A tryptophan on a helix of the target, a DUF4826 domain-containing protein from Caulobacteraceae, lay at the heart of this site, with acidic side chains close by. Against it sat a minibinder of 83 residues.

The target sequence: MTDQDEEAWCDARRSEVVEYLDRASLHHGEIGEWPAWHIAPYVSLWAIESVIAPGSVGWWALCGDLPTDYCAANDCRSPREAVAKIARTWLKSVAETAPDDTTLQGLGLDASLGPMLTSRANALLDWERDPAIWAEDR

The starting binder: EEEEDEEDEGGLTRRQARRKLGGAEGRTPAARARRAERRAKSEAYIQRYDALLAILVPLIAELRATSPDFTPEQEAALWSLLR

Here is the predicted structure of the unmutated complex.
């Protein structure tokens, strides 16, 4: 993947986050210009500015080769915590959904996507559990 | 390369939040190199789960359609391979 390919991929994901938050009617500040954390072409996590506290992160949004979702920053203090929280919420939703339940439809998914959602949640948790994924130059 | 100081508990410092919103640090050659290193490992995670789905989805669909003895417990055991 070239730097140009990475830029284009991130720009497309940001546009998807913009559209998603508009559909969710979330009252939010600016969406970060670049992912707070990402592994192209699989996953990106975006910092979203708080309306109440400008300059602070109010939400984290997840986007990529997986469903778009978000969590409040007061429940998820870092990108790593946000990834884990969203993944665990997905697993709980799948476990609580009967095959003919429309709960997954409310997430924008049909019931046949339960195994896919489980797959992506477990990948997120594998990333979260791997310290090498989150290591910084320190 | 200088390391960033961390604030005590309570979440991101203001400096950390501005960096997460801004994006300049994510575009440096060093940041790009770190992500490239992690991409191969991350691809293996995704490939493993996709390979399991490619086997399990059609297998379970066939078993449900053709095997009256296939139980919910057996189905759950197969799905547990995604863990």
């Amino acid at each position: 993947m070239t730097d140009q390919d990475e830029e284009a991929w991130c720009d497309a994901r940001r546009s998807e986050v913009v559209e998603y938050l508009d559909r969710a009617s979330l009252h939010h500040g600016e969406i970060g210009e670049w992912p707070a954390w990402h592994i192209a072409p699989y996953v990106s996590l975006w910092a979203i500015e708080s309306v109440i506290a400008p300059g602070s992160v109010g939400w984290w949004a997840l986007c990529g080769d997986l469903p778009t979702d978000y969590c409040a920053a007061n429940d998820c203090r870092s990108p790593r915590e946000a990834v884990a929280k969203i993944a665990r919420t997905w697993l709980k939703s799948v476990a609580e959904t009967a095959p003919d339940d429309t709960t997954l439809q409310g997430l924008g998914l049909d019931a046949s996507l339960g195994p896919m959602l489980t797959s992506r949640a477990n990948a997120l948790l594998d990333w979260e559990r791997d310290p090498a994924i989150w290591a910084e130059d320190r | 390369e200088e390391e960033e100081d961390e604030e005590d508990e309570g979440g991101l410092t203001r400096r950390q939040a501005r960096r997460k919103l801004g994006g300049a640090e994510g575009r440096t050659p060093a940041a790009r190199a770190r992500r490239a290193e992690r991409r191969a490992k991350s691809e293996a995670y995704i490939q493993r789960y996709d390979a399991l789905l490619a086997i399990l989805v059609p297998l379970i669909a066939e078993l449900r359609a053709t095997s009256p003895d296939f139980t919910p417990e057996q189905e759950a055991a197969l799905w547990s391979l995604l863990r």

All structures and binding outcomes here were computational estimates, and none was measured. Each round introduced mutations into the binder and was compared with the parent sequence, the best design up to that point.

## Round 1: R32Y/S42I/V57I

Together, R32Y/S42I/V57I were predicted to improve binding. In the binder's second helix, R32 had formed salt bridges with the target's D3, E6 and E7; tyrosine instead lay against D3 and E6 and hydrogen-bonded to E7. Binder S42 had touched the target's I39 and hydrogen-bonded to its central tryptophan, W127. Isoleucine gave up that bond but reached across target W37, I39, Y42, W127 and I133, plausibly a better match for so nonpolar a patch. Binder position 57 made no lasting contact before or after. No single mutation could take the credit, and all three went into the new parent sequence.

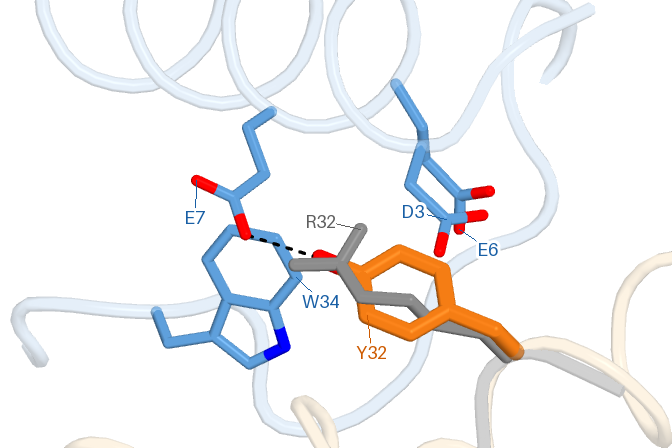
R32Y beside target D3, E6, E7 and W34, with the old side chain gray, the new one orange and target residues blue. The close-ups each come from a single predicted structure, whose polar contacts are dashed; the text goes by what most predictions agree on, which may be fewer bonds.

## Round 2: R83Y

R83Y left predicted affinity essentially unchanged. The binder's terminal arginine had touched target N122 and paired with D126, but also sat near the positive R129. Tyrosine exchanged all this for contact with target T118. Perhaps losing an attraction and a repulsion evened out. The parent sequence stayed.

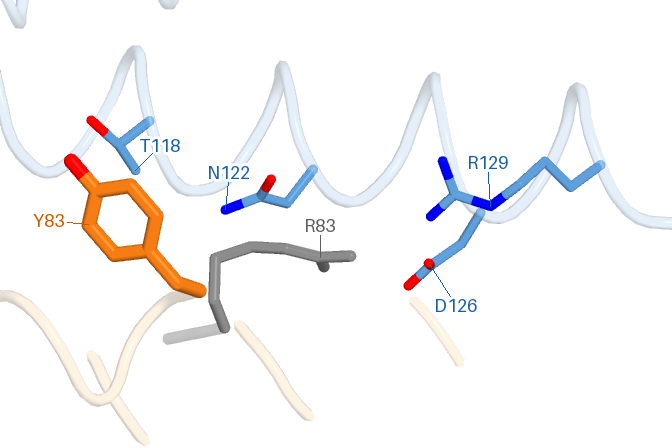
R83Y with target T118, N122, D126 and R129.

## Round 3: L21H/Y32R/R35Q

The combination L21H/Y32R/R35Q was predicted to be tolerated, without gain. L21, in the binder's first helix, had rested against target A47, E49 and V57, whereas histidine found no stable partner. The restored R32 paired with target D3. Binder R35 had engaged the target's E6, H38 and I39, while glutamine bonded only to the H38 backbone. The binder also shifted, and its R19 reached the backbone of target A36, which may have offset the losses. These mutations were not kept.

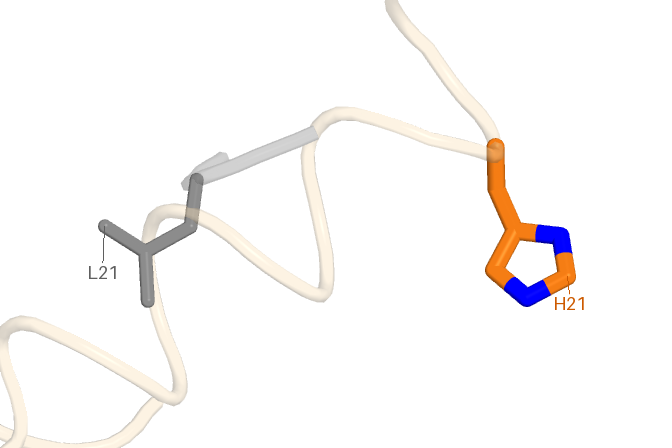
L21H, with the old binder laid onto the new pose and no target residue near enough to draw.

## Round 4: L53Q

L53Q was predicted to destabilize the complex severely. This leucine in the binder's second helix had nestled against target P115, M116 and S119. Glutamine replaced that fit with a hydrogen bond to the P115 backbone, and binder L82 lost touch with target T118. A polar amide seemed a poor cover for proline and methionine, and leucine stayed.

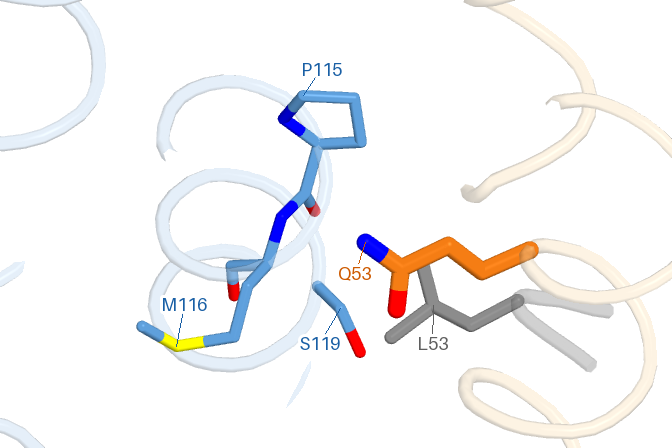
L53Q with target P115, M116 and S119.

## Round 5: R18H/L21E/R83Y

Predicted affinity decreased sharply with R18H/L21E/R83Y. In the parent sequence, binder R18 had formed salt bridges with target E30 and E49, L21 had lain beside that same E49, and R83 had paired with target D126. The variant could not be placed reliably, so its contacts were unknown. Since R83Y alone had been neutral, suspicion fell on the other two mutations, which removed a positive charge and added a negative one next to target glutamates. The set was dropped.

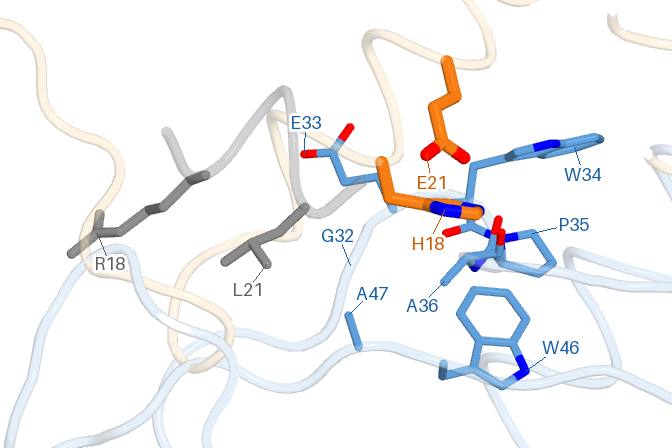
L21E/R18H laid onto the earlier design's pose, near target residues including E33, W34, A36 and A47.

## Round 6: I42T

I42T was computed to be unfavorable. Threonine still met the target's I39, Y42 and W127 but no longer reached W37 or I133, and binder R35 and R38 both lost contact with I39. The smaller, more polar side chain probably filled this hydrophobic patch less well, so isoleucine was retained.

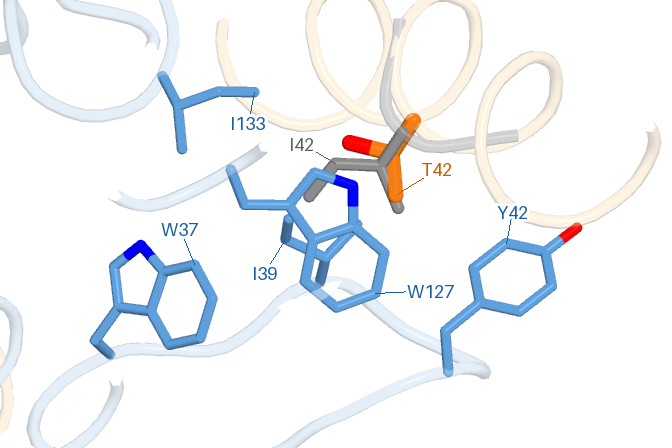
I42T among target W37, I39, Y42, W127 and I133.

## Round 7: L21Y/G26M/K41N

L21Y/G26M/K41N was predicted to impair binding. Tyrosine at binder position 21 kept target A47 and gained A36 and a backbone bond to W34, but left E49 and V57. In the binder's loop, G26 had bonded to target W34 through its backbone; methionine simply leaned on that residue. Binder K41 had paired with target D130 and touched A132, and asparagine did neither. The salt bridge from binder R27 to target E7 also vanished. Lost charge pairs may have mattered, but the mutations could not be judged separately, and none was kept.

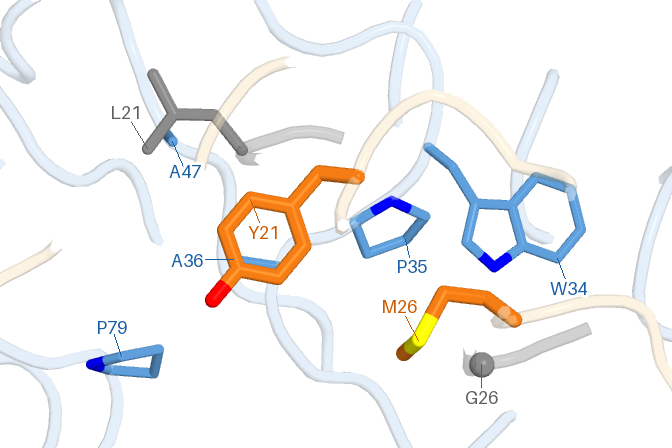
L21Y/G26M, with the old binder laid onto the new pose, near target W34, P35, A36, A47 and P79.

## Round 8: L53S

With L53S, predicted affinity decreased. Serine hydrogen-bonded to target S119 but gave up leucine's contacts with P115 and M116. As with glutamine, a new polar bond apparently did not repay the lost nonpolar contact, although the contacts did not explain why serine cost less. Leucine again stayed.

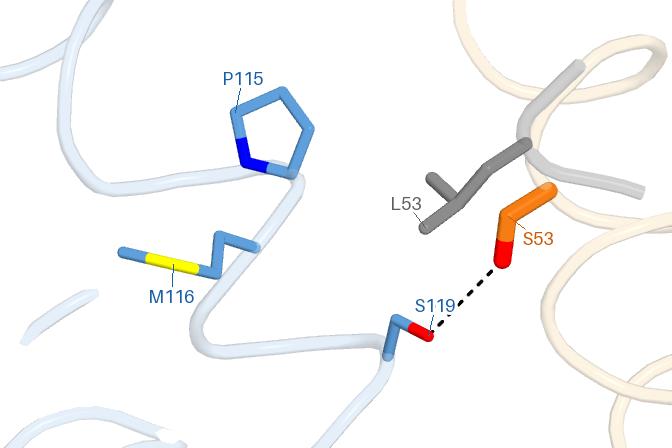
L53S beside target P115, M116 and S119.

## Round 9: L82Y

L82Y was predicted to be damaging. In the binder's third helix, leucine had touched target T118. Tyrosine moved to S119, which binder L53 then ceased to touch. The larger ring may have disturbed its neighbor's fit, and the parent sequence stood.

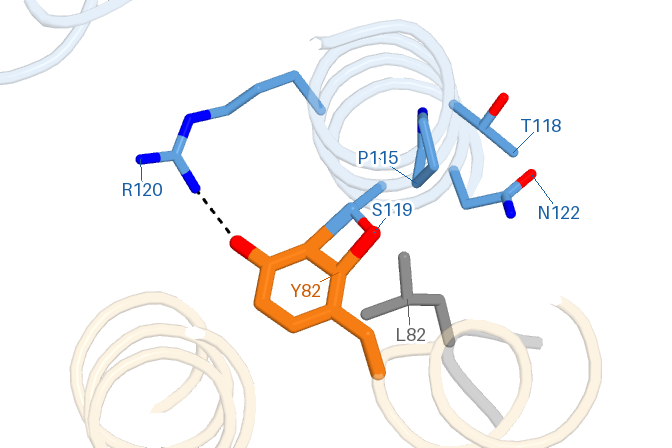
L82Y with target P115, T118, S119, R120 and N122.

## Round 10: K20Y

K20Y was predicted to stabilize the complex. In the parent sequence, this lysine in the binder's first helix had no consistent target partner. Tyrosine settled against target A36, W60 and P79, while binder L12 gained contact with target V57 and R77. An aromatic ring likely suited the flat, nonpolar faces of tryptophan and proline better than a flexible charged chain. This became the parent sequence.

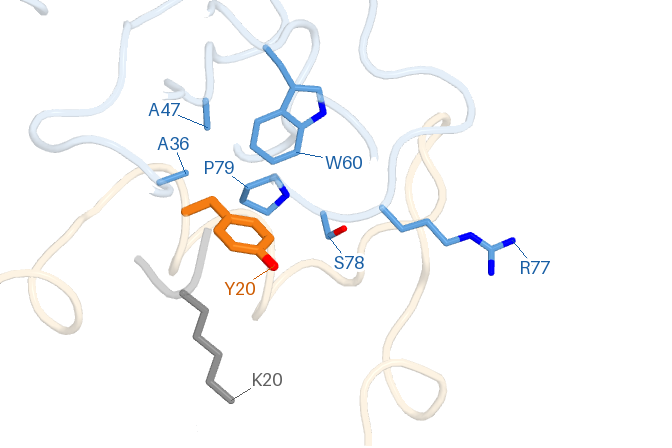
K20Y, with the old binder laid onto the new pose, near target residues including A36, W60 and P79.

## Round 11: R27Y

The mutation R27Y was computed to be unfavorable. Arginine in the binder's loop had lain against target W34; tyrosine kept that contact and added E7. However, the backbone hydrogen bond between binder L21 and target E33 disappeared. That loss, or the removal of positive charge near E7, may have outweighed the added contact. Arginine was kept.

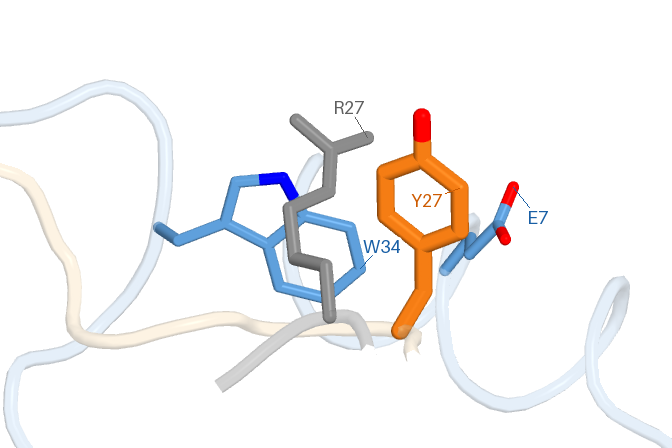
R27Y with target E7 and W34.

## Round 12: I42H/Y45R/Y49R

I42H/Y45R/Y49R made no appreciable difference to predicted affinity. Histidine kept target W127 but left the rest of isoleucine's patch for D126 and a hydrogen bond to D130. Binder Y45 and Y49 had covered the target helix from S119 to W127 and bonded to D130 and D126, respectively. Both arginines touched less of it but formed salt bridges with D126. Polar pairing with this acidic stretch seemed to compensate for lost nonpolar contact, and the parent sequence remained.

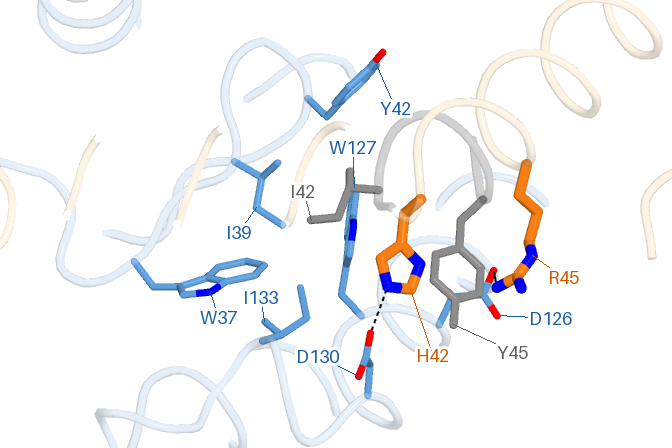
I42H/Y45R with target residues including I39, Y42, D126, W127 and D130.

## Round 13: D5E

D5E was predicted to be tolerated, with no real change. Neither acid at this position in the binder's opening loop held a contact with the target, so the extra length presumably had nothing to act on. Aspartate stayed.

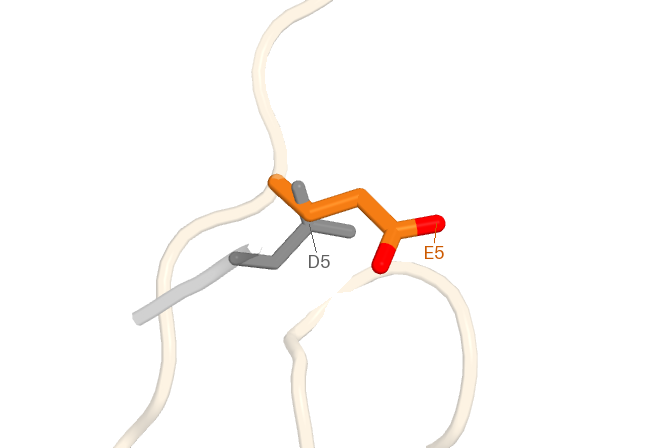
D5E, with no target residue close enough to be shown.

## Round 14: R35Y

Binding was predicted to be impaired by R35Y. Arginine had formed a salt bridge with target E6, hydrogen-bonded to H38 and touched I39. Tyrosine kept I39 and bonded to E6 and the A40 backbone, but lost both the charge pair and H38. The tolerated glutamine of round 3 had also lacked the salt bridge yet still bonded to H38, hinting that H38 mattered, though other mutations blurred that comparison. Arginine remained.

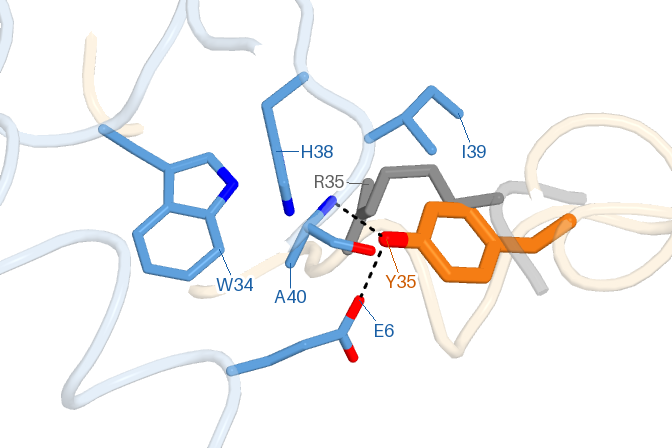
R35Y with target E6, W34, H38, I39 and A40.

## Round 15: R27L

R27L was predicted to be highly damaging. Unlike arginine or tyrosine, leucine failed to hold target W34. The backbone bond from binder L21 to target E33 was lost again, as was the bond from binder Y32 to target E7. Arginine's long, flat-ended side chain may have steadied this whole region, and it was retained.

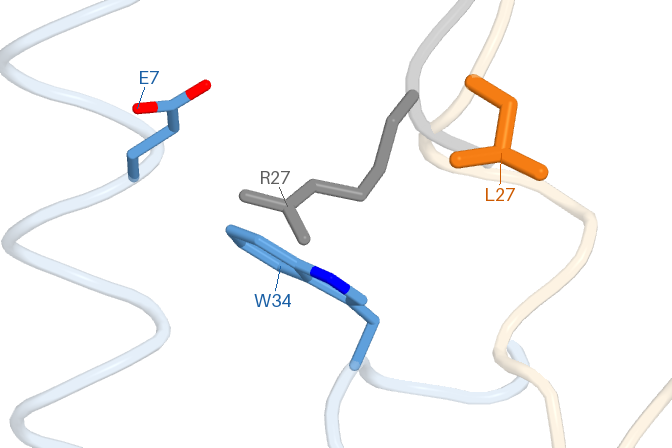
R27L near target E7 and W34.

## Round 16: Y49E

Y49E was predicted to be advantageous. Tyrosine in the binder's second helix had touched target S119, N122 and A123 and bonded to D126; glutamate simply hydrogen-bonded to S119. Binder Y45 took over A123 and switched its hydrogen bond from target D130 to D126, while binder I46 regained target R120. The benefit may have come from making room for these neighbors, although arginine here had brought no gain when Y45 was also replaced. The mutation was kept.

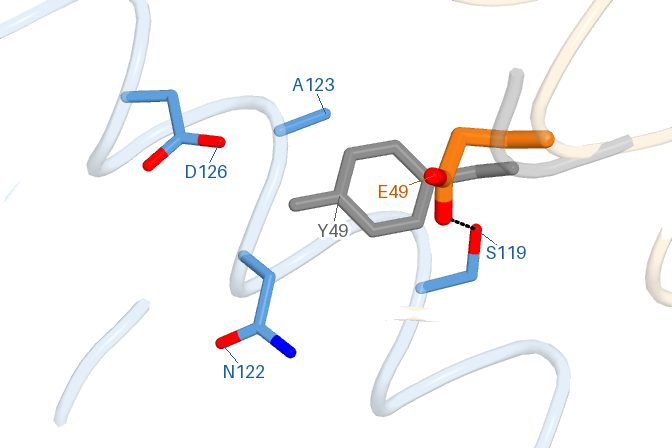
Y49E with target S119, N122, A123 and D126.

## What the target asked of a binder

The best design carried K20Y/R32Y/S42I/Y49E/V57I. Its interface was modelled with confidence, and its predicted binding was far better than that of the starting binder.

The final sequence: EEEEDEEDEGGLTRRQARRYLGGAEGRTPAAYARRAERRAKIEAYIQREDALLAILIPLIAELRATSPDFTPEQEAALWSLLR

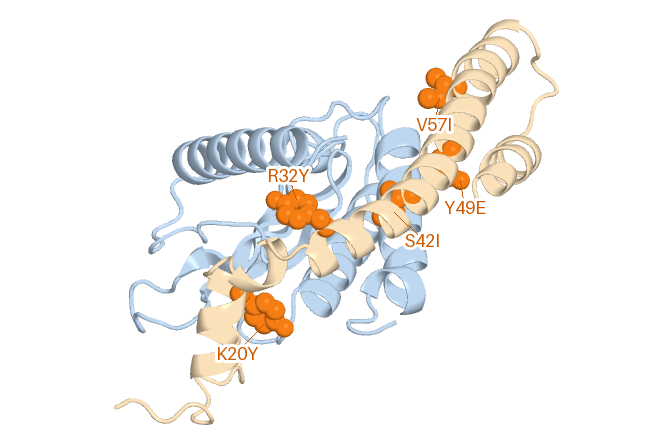
The whole final complex, with the target pale blue, the binder pale orange and side chains that differ from the start as orange spheres.

The predictions favored nonpolar or aromatic side chains at three places on the binder: I42 among target I39, Y42, W127 and I133; L53 over target P115 and M116; and Y20 against target A36, W60 and P79. Around these, they favored binder R27 on target W34, R35 at target E6 and H38, and E49 bonding to target S119, with binder Y45 reaching D126. Binder Y32 and I57 were adopted only as part of a group, so their own value stayed uncertain, while positions 5 and 83 accepted the mutations tried there alone.

The predictions argued against polar side chains at binder position 53, threonine at 42, leucine at 27, and tyrosine at 27, 35 or 82. More tentatively, they discouraged making the first helix more negative where it faced the target's glutamates. A more polar arrangement at binder positions 42, 45 and 49 broke even, but a new hydrogen bond alone was no assurance of better predicted binding.